The target is steroid Delta-isomerase from Polymorphobacter sp.

Target sequence: MLDIEKMTAAVHAYVEGFAKGDPSIIANLFAEDATVEDPIGSPIRHGRAAIHAFYTESMQTGAKLTINGPIRVGADHAAFAFSVNLHFGGSDKHVDVIDTFRFNDNNEITEMRAFWGPGNMHGF

Starting nanobody, numbered sequentially along the chain: QVQLVESGGGSVQAGGSLRLSCAASGSTSIILGFGWFRQAPGKEREGVAALSLLLDSTYYADSVKGRFTVSLDNAKNTVYLQMNSLKPEDTALYYCAATWPLNIFKPDESSYNYWGQGTQVTVSA

In silico complex, binder last:
Amino acid sequence: MLDIEKMTAAVHAYVEGFAKGDPSIIANLFAEDATVEDPIGSPIRHGRAAIHAFYTESMQTGAKLTINGPIRVGADHAAFAFSVNLHFGGSDKHVDVIDTFRFNDNNEITEMRAFWGPGNMHGF
Amino acid sequence: QVQLVESGGGSVQAGGSLRLSCAASGSTSIILGFGWFRQAPGKEREGVAALSLLLDSTYYADSVKGRFTVSLDNAKNTVYLQMNSLKPEDTALYYCAATWPLNIFKPDESSYNYWGQGTQVTVSA
């Protein structure tokens, strides 16, 4: 039986990391050899150190995340829709994204993929 | 799509100055960063300077810090690279690049989605 509660909690911790501006909260969710592909089609970040650096830079934007609708969990995966909310240039912007997380047996994220492209960028 | 066209390259003696221009056209409203890259003969392409529209910040490679300045004219959708105190080792093909993902602000070549064709800069001793 997969641990649905732990996978769901990881999604909320991910959002909380951005809310607090703390990239270690996010990096600690990942396995040591995990990958991040964000957005889909971009170069893949390999390993927890590279992932930490990636989220450190992402959080400099002041981005805050809002989950849209239910978190989907099945097998060893979670998927969730969310908005990335930004303010710059005198106005609010947002990006509509779907993330997927794959987990190992220790409930660590082994693969994160973020689905978005230019057509998902609003207010820019 | 975004198109980038560089201009302003040429030949100059050491100690001289050049200003490169990169005109952006097409779907430019989604661009959140620009970078300048260069490739000397027999070397890998390297990042020289970057400008983040999102963070309102700039980045320079150590080899050009204090000599090169990147800037943007929003009204013209044109990015400039002002190159002062040029040295023979600055001789290279210079590329303008642009990116739209929110999380890319360093002159890391793999992070850029759109590229110009390049403009040659030659610095003679």

All structures and effects below come from a prediction model, and real binding may differ.

Q: Should F105A go into the affinity-maturation round?

A: No; it is predicted to undermine binding severely. The binder's Phe105, in CDR3, rests against the target's helical Glu57. Alanine removes the ring, probably costing useful contact surface, and the variant has no reliable placement on the target.

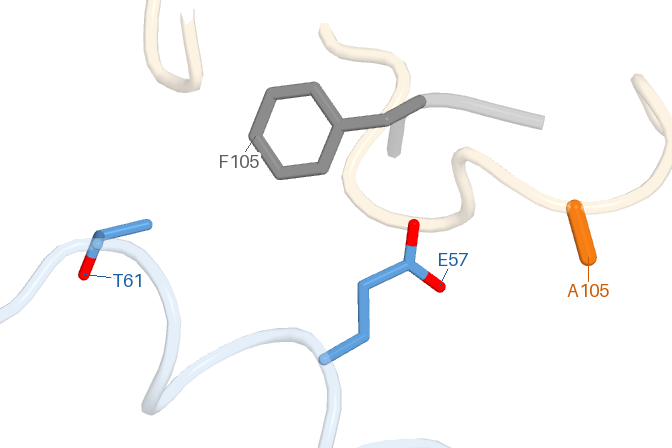
F105A overlaid on the earlier pose near Glu57 and Thr61, with the old side chain gray, the new one orange and target residues blue. These views use one predicted model apiece and draw its polar contacts as dashes; only those that persist from model to model count as bonds in the text.

Q: Are S29A, L32Y and L54Y together likely to make the binder stickier?

A: No, likely less sticky. In CDR1, Ser29 grazes the target's Phe124, and Leu32 sits against its Phe88, Met121 and Phe124. Leu54 in CDR2 meets the target's Thr61 and Phe88. The tyrosines may crowd these mostly greasy surfaces, but the pose is uncertain and no single mutation can be blamed.

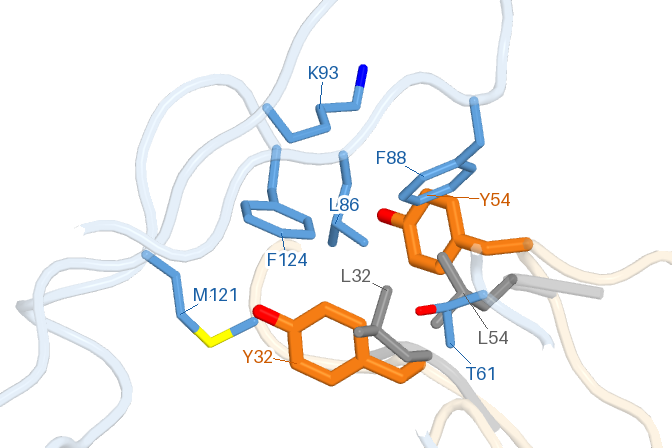
L32Y and L54Y overlaid on the earlier pose near Thr61, Phe88, Met121 and Phe124.

Q: Is the L54F variant predicted to bind more strongly?

A: No, it appears to bind more weakly, with no settled pose. Phenylalanine is still hydrophobic, so shape is the likelier problem: a flat ring may not fit where leucine meets the target's Thr61 and Phe88.

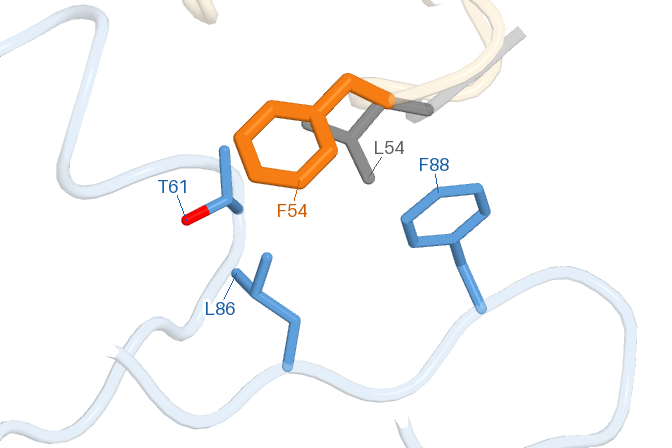
L54F beside the target's Thr61, Leu86 and Phe88.

Q: With L32K and L55F, is binding tightened or loosened?

A: Greatly loosened, by the look of the prediction, which cannot place the binder reliably. Lysine brings a charge to the target's nonpolar Phe88, Met121 and Phe124, while phenylalanine enlarges a CDR2 side chain lying against the target's Gln60. Either could be responsible.

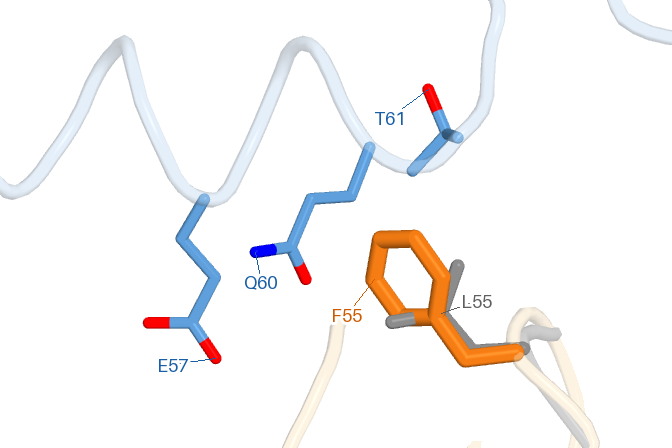
L55F overlaid on the earlier pose near Glu57, Gln60 and Thr61.

Q: Which direction does the predicted affinity move with N103V?

A: Downward. Asn103 in CDR3 touches the target's helical Phe54 and Ser58. Valine is shorter and may not reach them as well, although without a dependable pose the cause stays unclear.

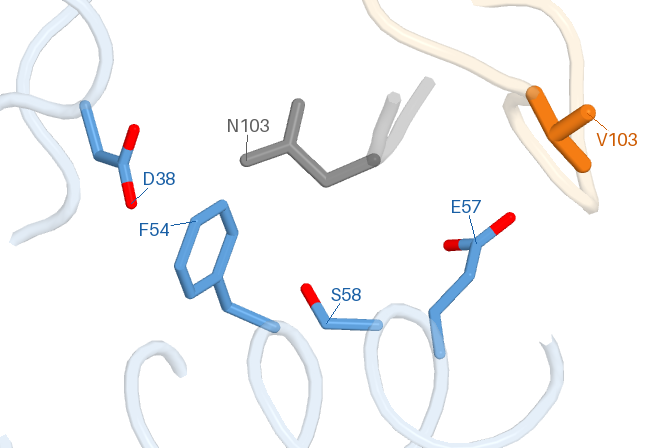
N103V overlaid on the earlier pose near Asp38, Phe54, Glu57 and Ser58.

Q: Does L102V belong in the affinity-maturation round?

A: No; in the model it seems to undermine binding and leaves the pose uncertain. Leu102 in CDR3 nestles among the target's Leu86, Trp116 and Phe124. Valine is one carbon smaller and plausibly leaves a gap in this hydrophobic cluster.

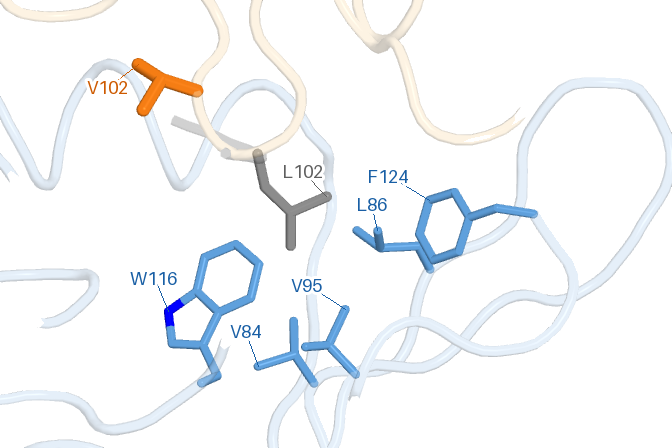
L102V overlaid on the earlier pose near Leu86, Trp116 and Phe124.

Q: Are W100I and K106H likely to make the binder stickier?

A: No, the prediction is less sticky, with no clear pose. Trp100 in CDR3 spreads across the target's Pro39, Trp116, Gly117, Pro118 and Met121, whereas Lys106 only brushes its Glu57. Losing the broad indole ring is the natural suspect, but the mutations are not tested separately.

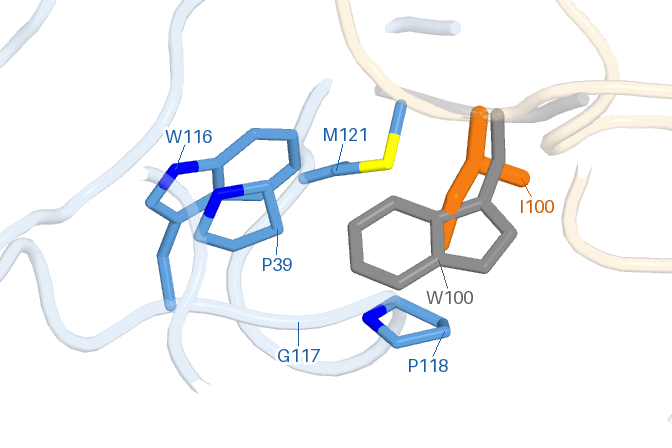
W100I beside the target's Pro39, Trp116, Gly117, Pro118 and Met121.

Q: Is the variant with S29W and F105H predicted to bind more strongly?

A: No, it appears to bind far more weakly and has no trustworthy placement. Tryptophan adds bulk where serine just reaches the target's Phe124, and histidine puts a smaller, more polar ring by its Glu57. The result echoes F105A, though S29W may also contribute.

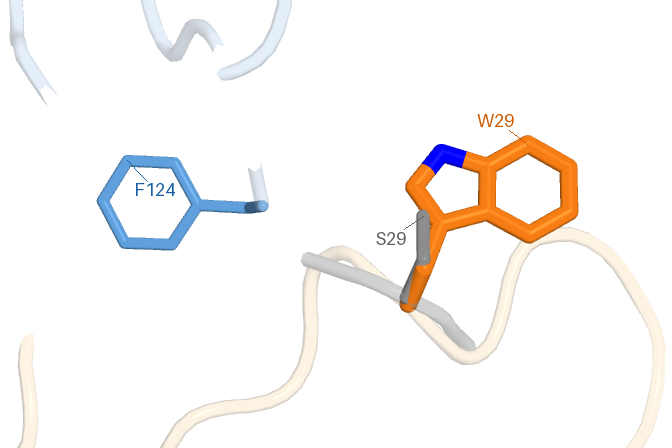
S29W overlaid on the earlier pose near Phe124.

Q: With N103P, is binding tightened or loosened?

A: Loosened sharply in the model, and the pose becomes unreliable. Proline restricts the backbone and removes its NH, which may distort CDR3 where asparagine meets the target's Phe54 and Ser58.

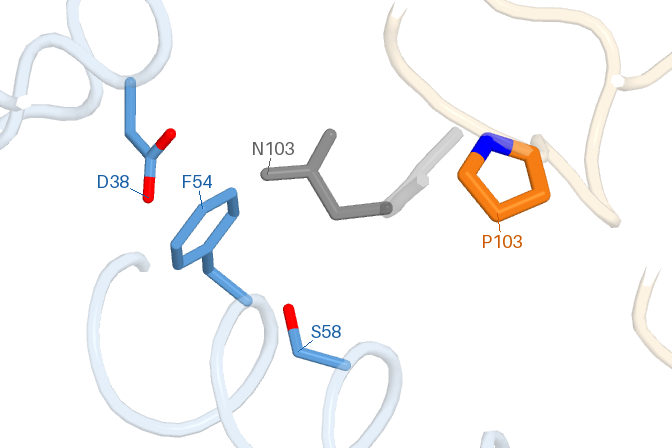
N103P overlaid on the earlier pose near Asp38, Phe54 and Ser58.

Q: Which way does the computed affinity move with L32D?

A: Steeply downward, with no convincing pose. Aspartate puts a short, charged side chain where leucine meets the target's Phe88, Met121 and Phe124. Burying charge there is probably costly, which also fits the variant containing L32K.

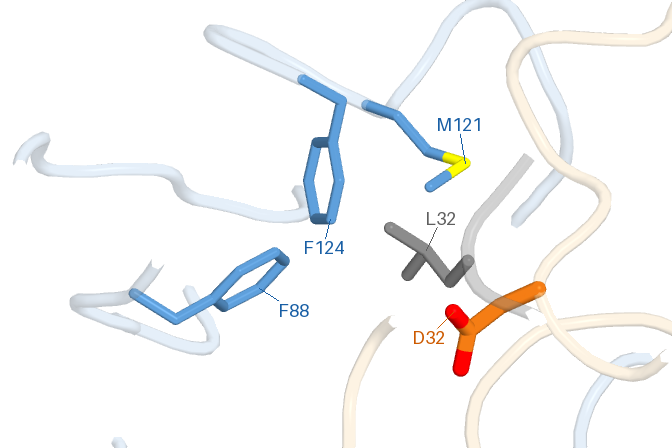
L32D beside the target's Phe88, Met121 and Phe124.

Q: Should S57R go into the affinity-maturation round?

A: Yes; it is predicted to boost binding. The binder's Ser57, in CDR2, has no consistent contact with the target. Arginine is long enough to hydrogen-bond to the target's helical Gln60, which plausibly explains the gain. This variant becomes the best design so far, and S57R carries forward.

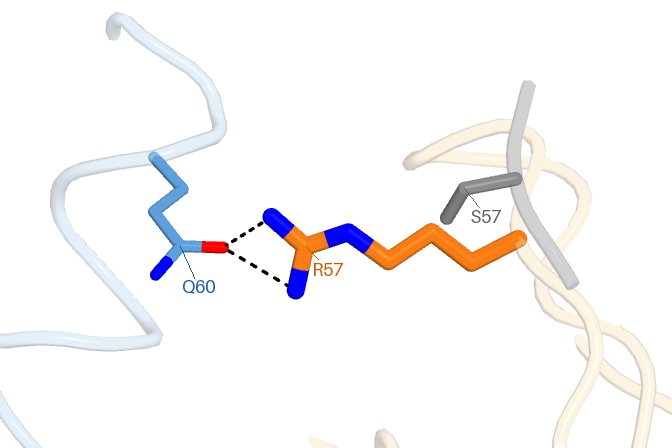
S57R beside the target's Gln60.

Q: Is L55D likely to make the binder stickier?

A: No, it is expected to be much less sticky than the best design so far, and its pose is uncertain. Leu55 lies against the target's Gln60 and Thr61. Aspartate gives up that nonpolar surface and may also be repelled by the target's nearby Glu57.

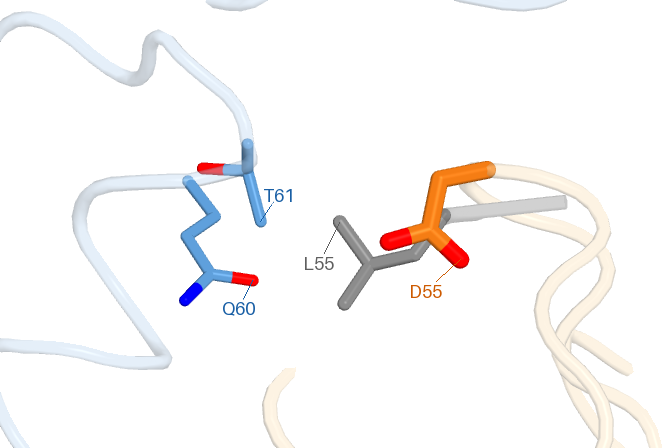
L55D overlaid on the earlier pose near Gln60 and Thr61.

Q: Is the variant with P101Y and N103I predicted to bind more strongly?

A: Yes, it appears to bind far more strongly. In CDR3, Tyr101 keeps proline's contact with the target's Pro39 and adds Ser42 in the same loop. Ile103 covers the target's Phe54, Glu57 and Ser58, while asparagine in the best design so far reaches only Phe54.

Elsewhere, the binder's Arg57 gains a salt bridge to the target's Glu57, Leu55 also reaches that glutamate, and Phe105 meets the target's Ala53. Leu102 loses touch with the target's Leu86. Isoleucine's extra carbon might supply reach that valine lacks, but credit cannot be divided between the mutations. Both carry forward.

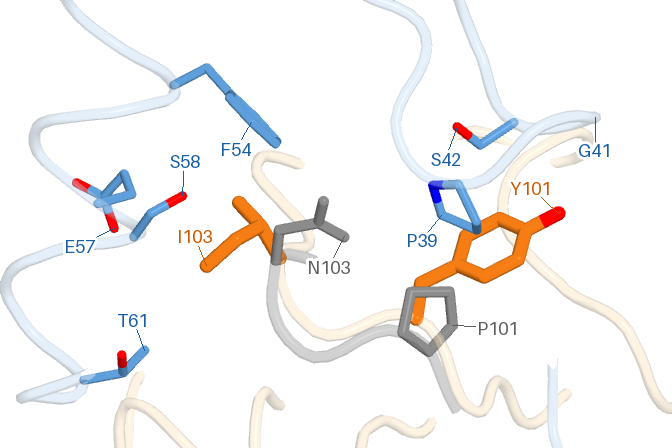
P101Y and N103I beside the target's Pro39, Ser42, Phe54, Glu57 and Ser58.

Q: With I104P, K106Y and S110F, is binding tightened or loosened?

A: Tightened, by the look of the model. All three lie in CDR3. Phe110 rests on the target's Pro43, which serine only skims, and aromatic rings often pair well with proline. Pro104 lightly touches the target's Arg45, where isoleucine makes no lasting contact. Position 106 has no regular partner before or after.

The binder also gains hydrogen bonds from Tyr59 to the target's Glu57 and from the Ile103 backbone to its Arg45, and Leu102 reaches the target's Val95. Meanwhile, Leu32 leaves the target's Phe88, and Phe105 leaves its Ala53 and Phe54. The gain may reflect a resettled loop, so the credit goes to the set, and all three carry forward.

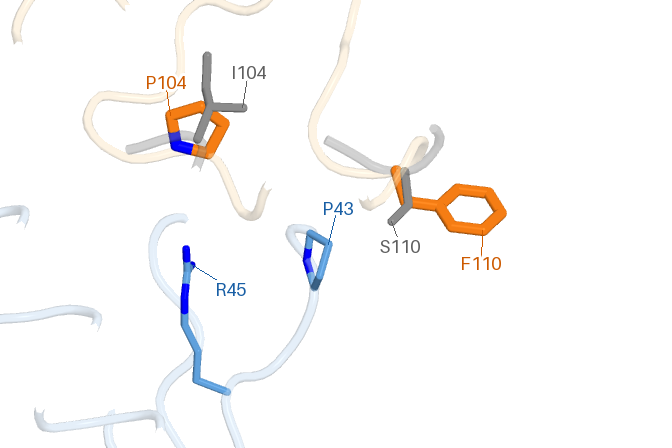
S110F and I104P beside the target's Pro43 and Arg45.

Q: Which direction does the predicted affinity move with L54I?

A: Nowhere; it stays about level. Isoleucine keeps the target's Thr61 and Phe88 and adds its Leu86, but the binder's Leu102 and Phe110 lose the target's Val95 and Pro43, respectively. These changes may cancel out. The best design so far keeps leucine.

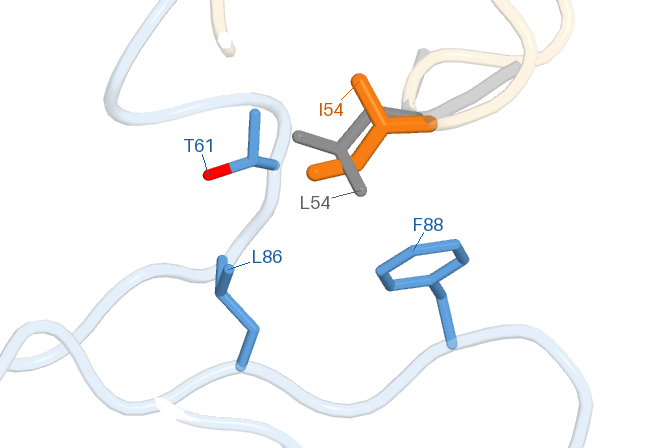
L54I beside the target's Thr61, Leu86 and Phe88.

Q: Should S52N go into the affinity-maturation round?

A: Optional; predicted binding seems unaffected. Neither serine nor asparagine at this CDR2 position makes a persistent target contact, so there is probably little to gain or lose. Ser52 stays.

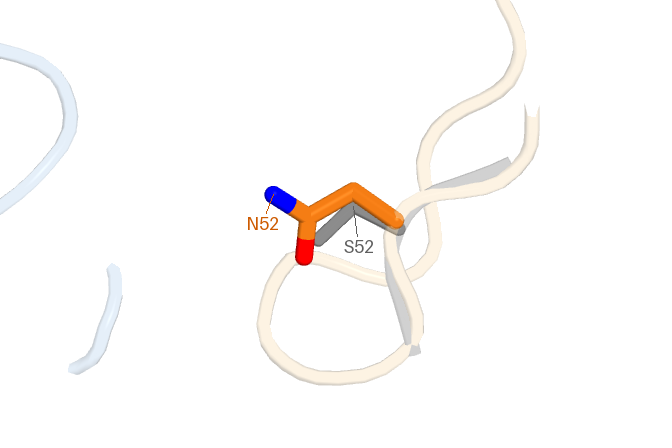
S52N, with no target residue close enough to be drawn.

Q: Are L54I and F110R together likely to make the binder stickier?

A: No, likely about unchanged in the model. Ile54 again adds the target's Leu86, and Arg110 lies on its Pro43 as phenylalanine does, perhaps using its long carbon stem. The binder's Leu32 regains the target's Phe88, while Leu102 loses its contact with Val95. Neither mutation is kept.

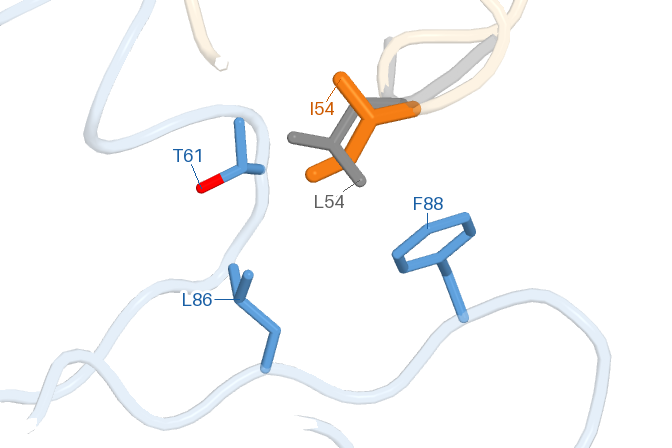
L54I, from the variant that includes F110R, beside Thr61, Leu86 and Phe88.

The best design overall carries S57R, P101Y, N103I, I104P, K106Y and S110F. It is predicted to bind far better than the starting nanobody, with a confidently modelled interface.

Final sequence: QVQLVESGGGSVQAGGSLRLSCAASGSTSIILGFGWFRQAPGKEREGVAALSLLLDRTYYADSVKGRFTVSLDNAKNTVYLQMNSLKPEDTALYYCAATWYLIPFYPDEFSYNYWGQGTQVTVSA

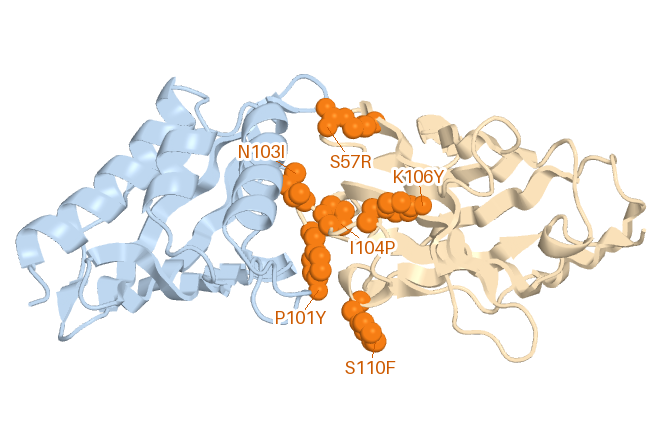
The final complex, with the target pale blue, the binder pale orange and the changed side chains as orange spheres.

The predictions favor a binder that covers this target's hydrophobic surface with well-fitted side chains. Trp100 spans the target's Pro39, Trp116, Pro118 and Met121, and Leu102 reaches its Val95 and Trp116. Ile30 and Leu32 cover the target's Met121 region, while leucine or isoleucine at binder position 54 suits the target's Thr61 and Phe88.

Along the target's helix, the predictions favor Leu55 and Ile103 for nonpolar contact, with Arg57 and Tyr59 as polar partners for the target's Glu57 and, for the arginine, Gln60. Tyr101 and a large side chain at 110 cover the target loop from Pro39 to Pro43, and Phe105 ends up beside its Arg45. The support for Tyr101, Ile103 and Phe110 comes only from combined mutations.

The predictions argue against charge at binder position 32, aspartate at 55, an aromatic ring at 54, valine or proline at 103, and smaller side chains at 102, 105 and probably 100.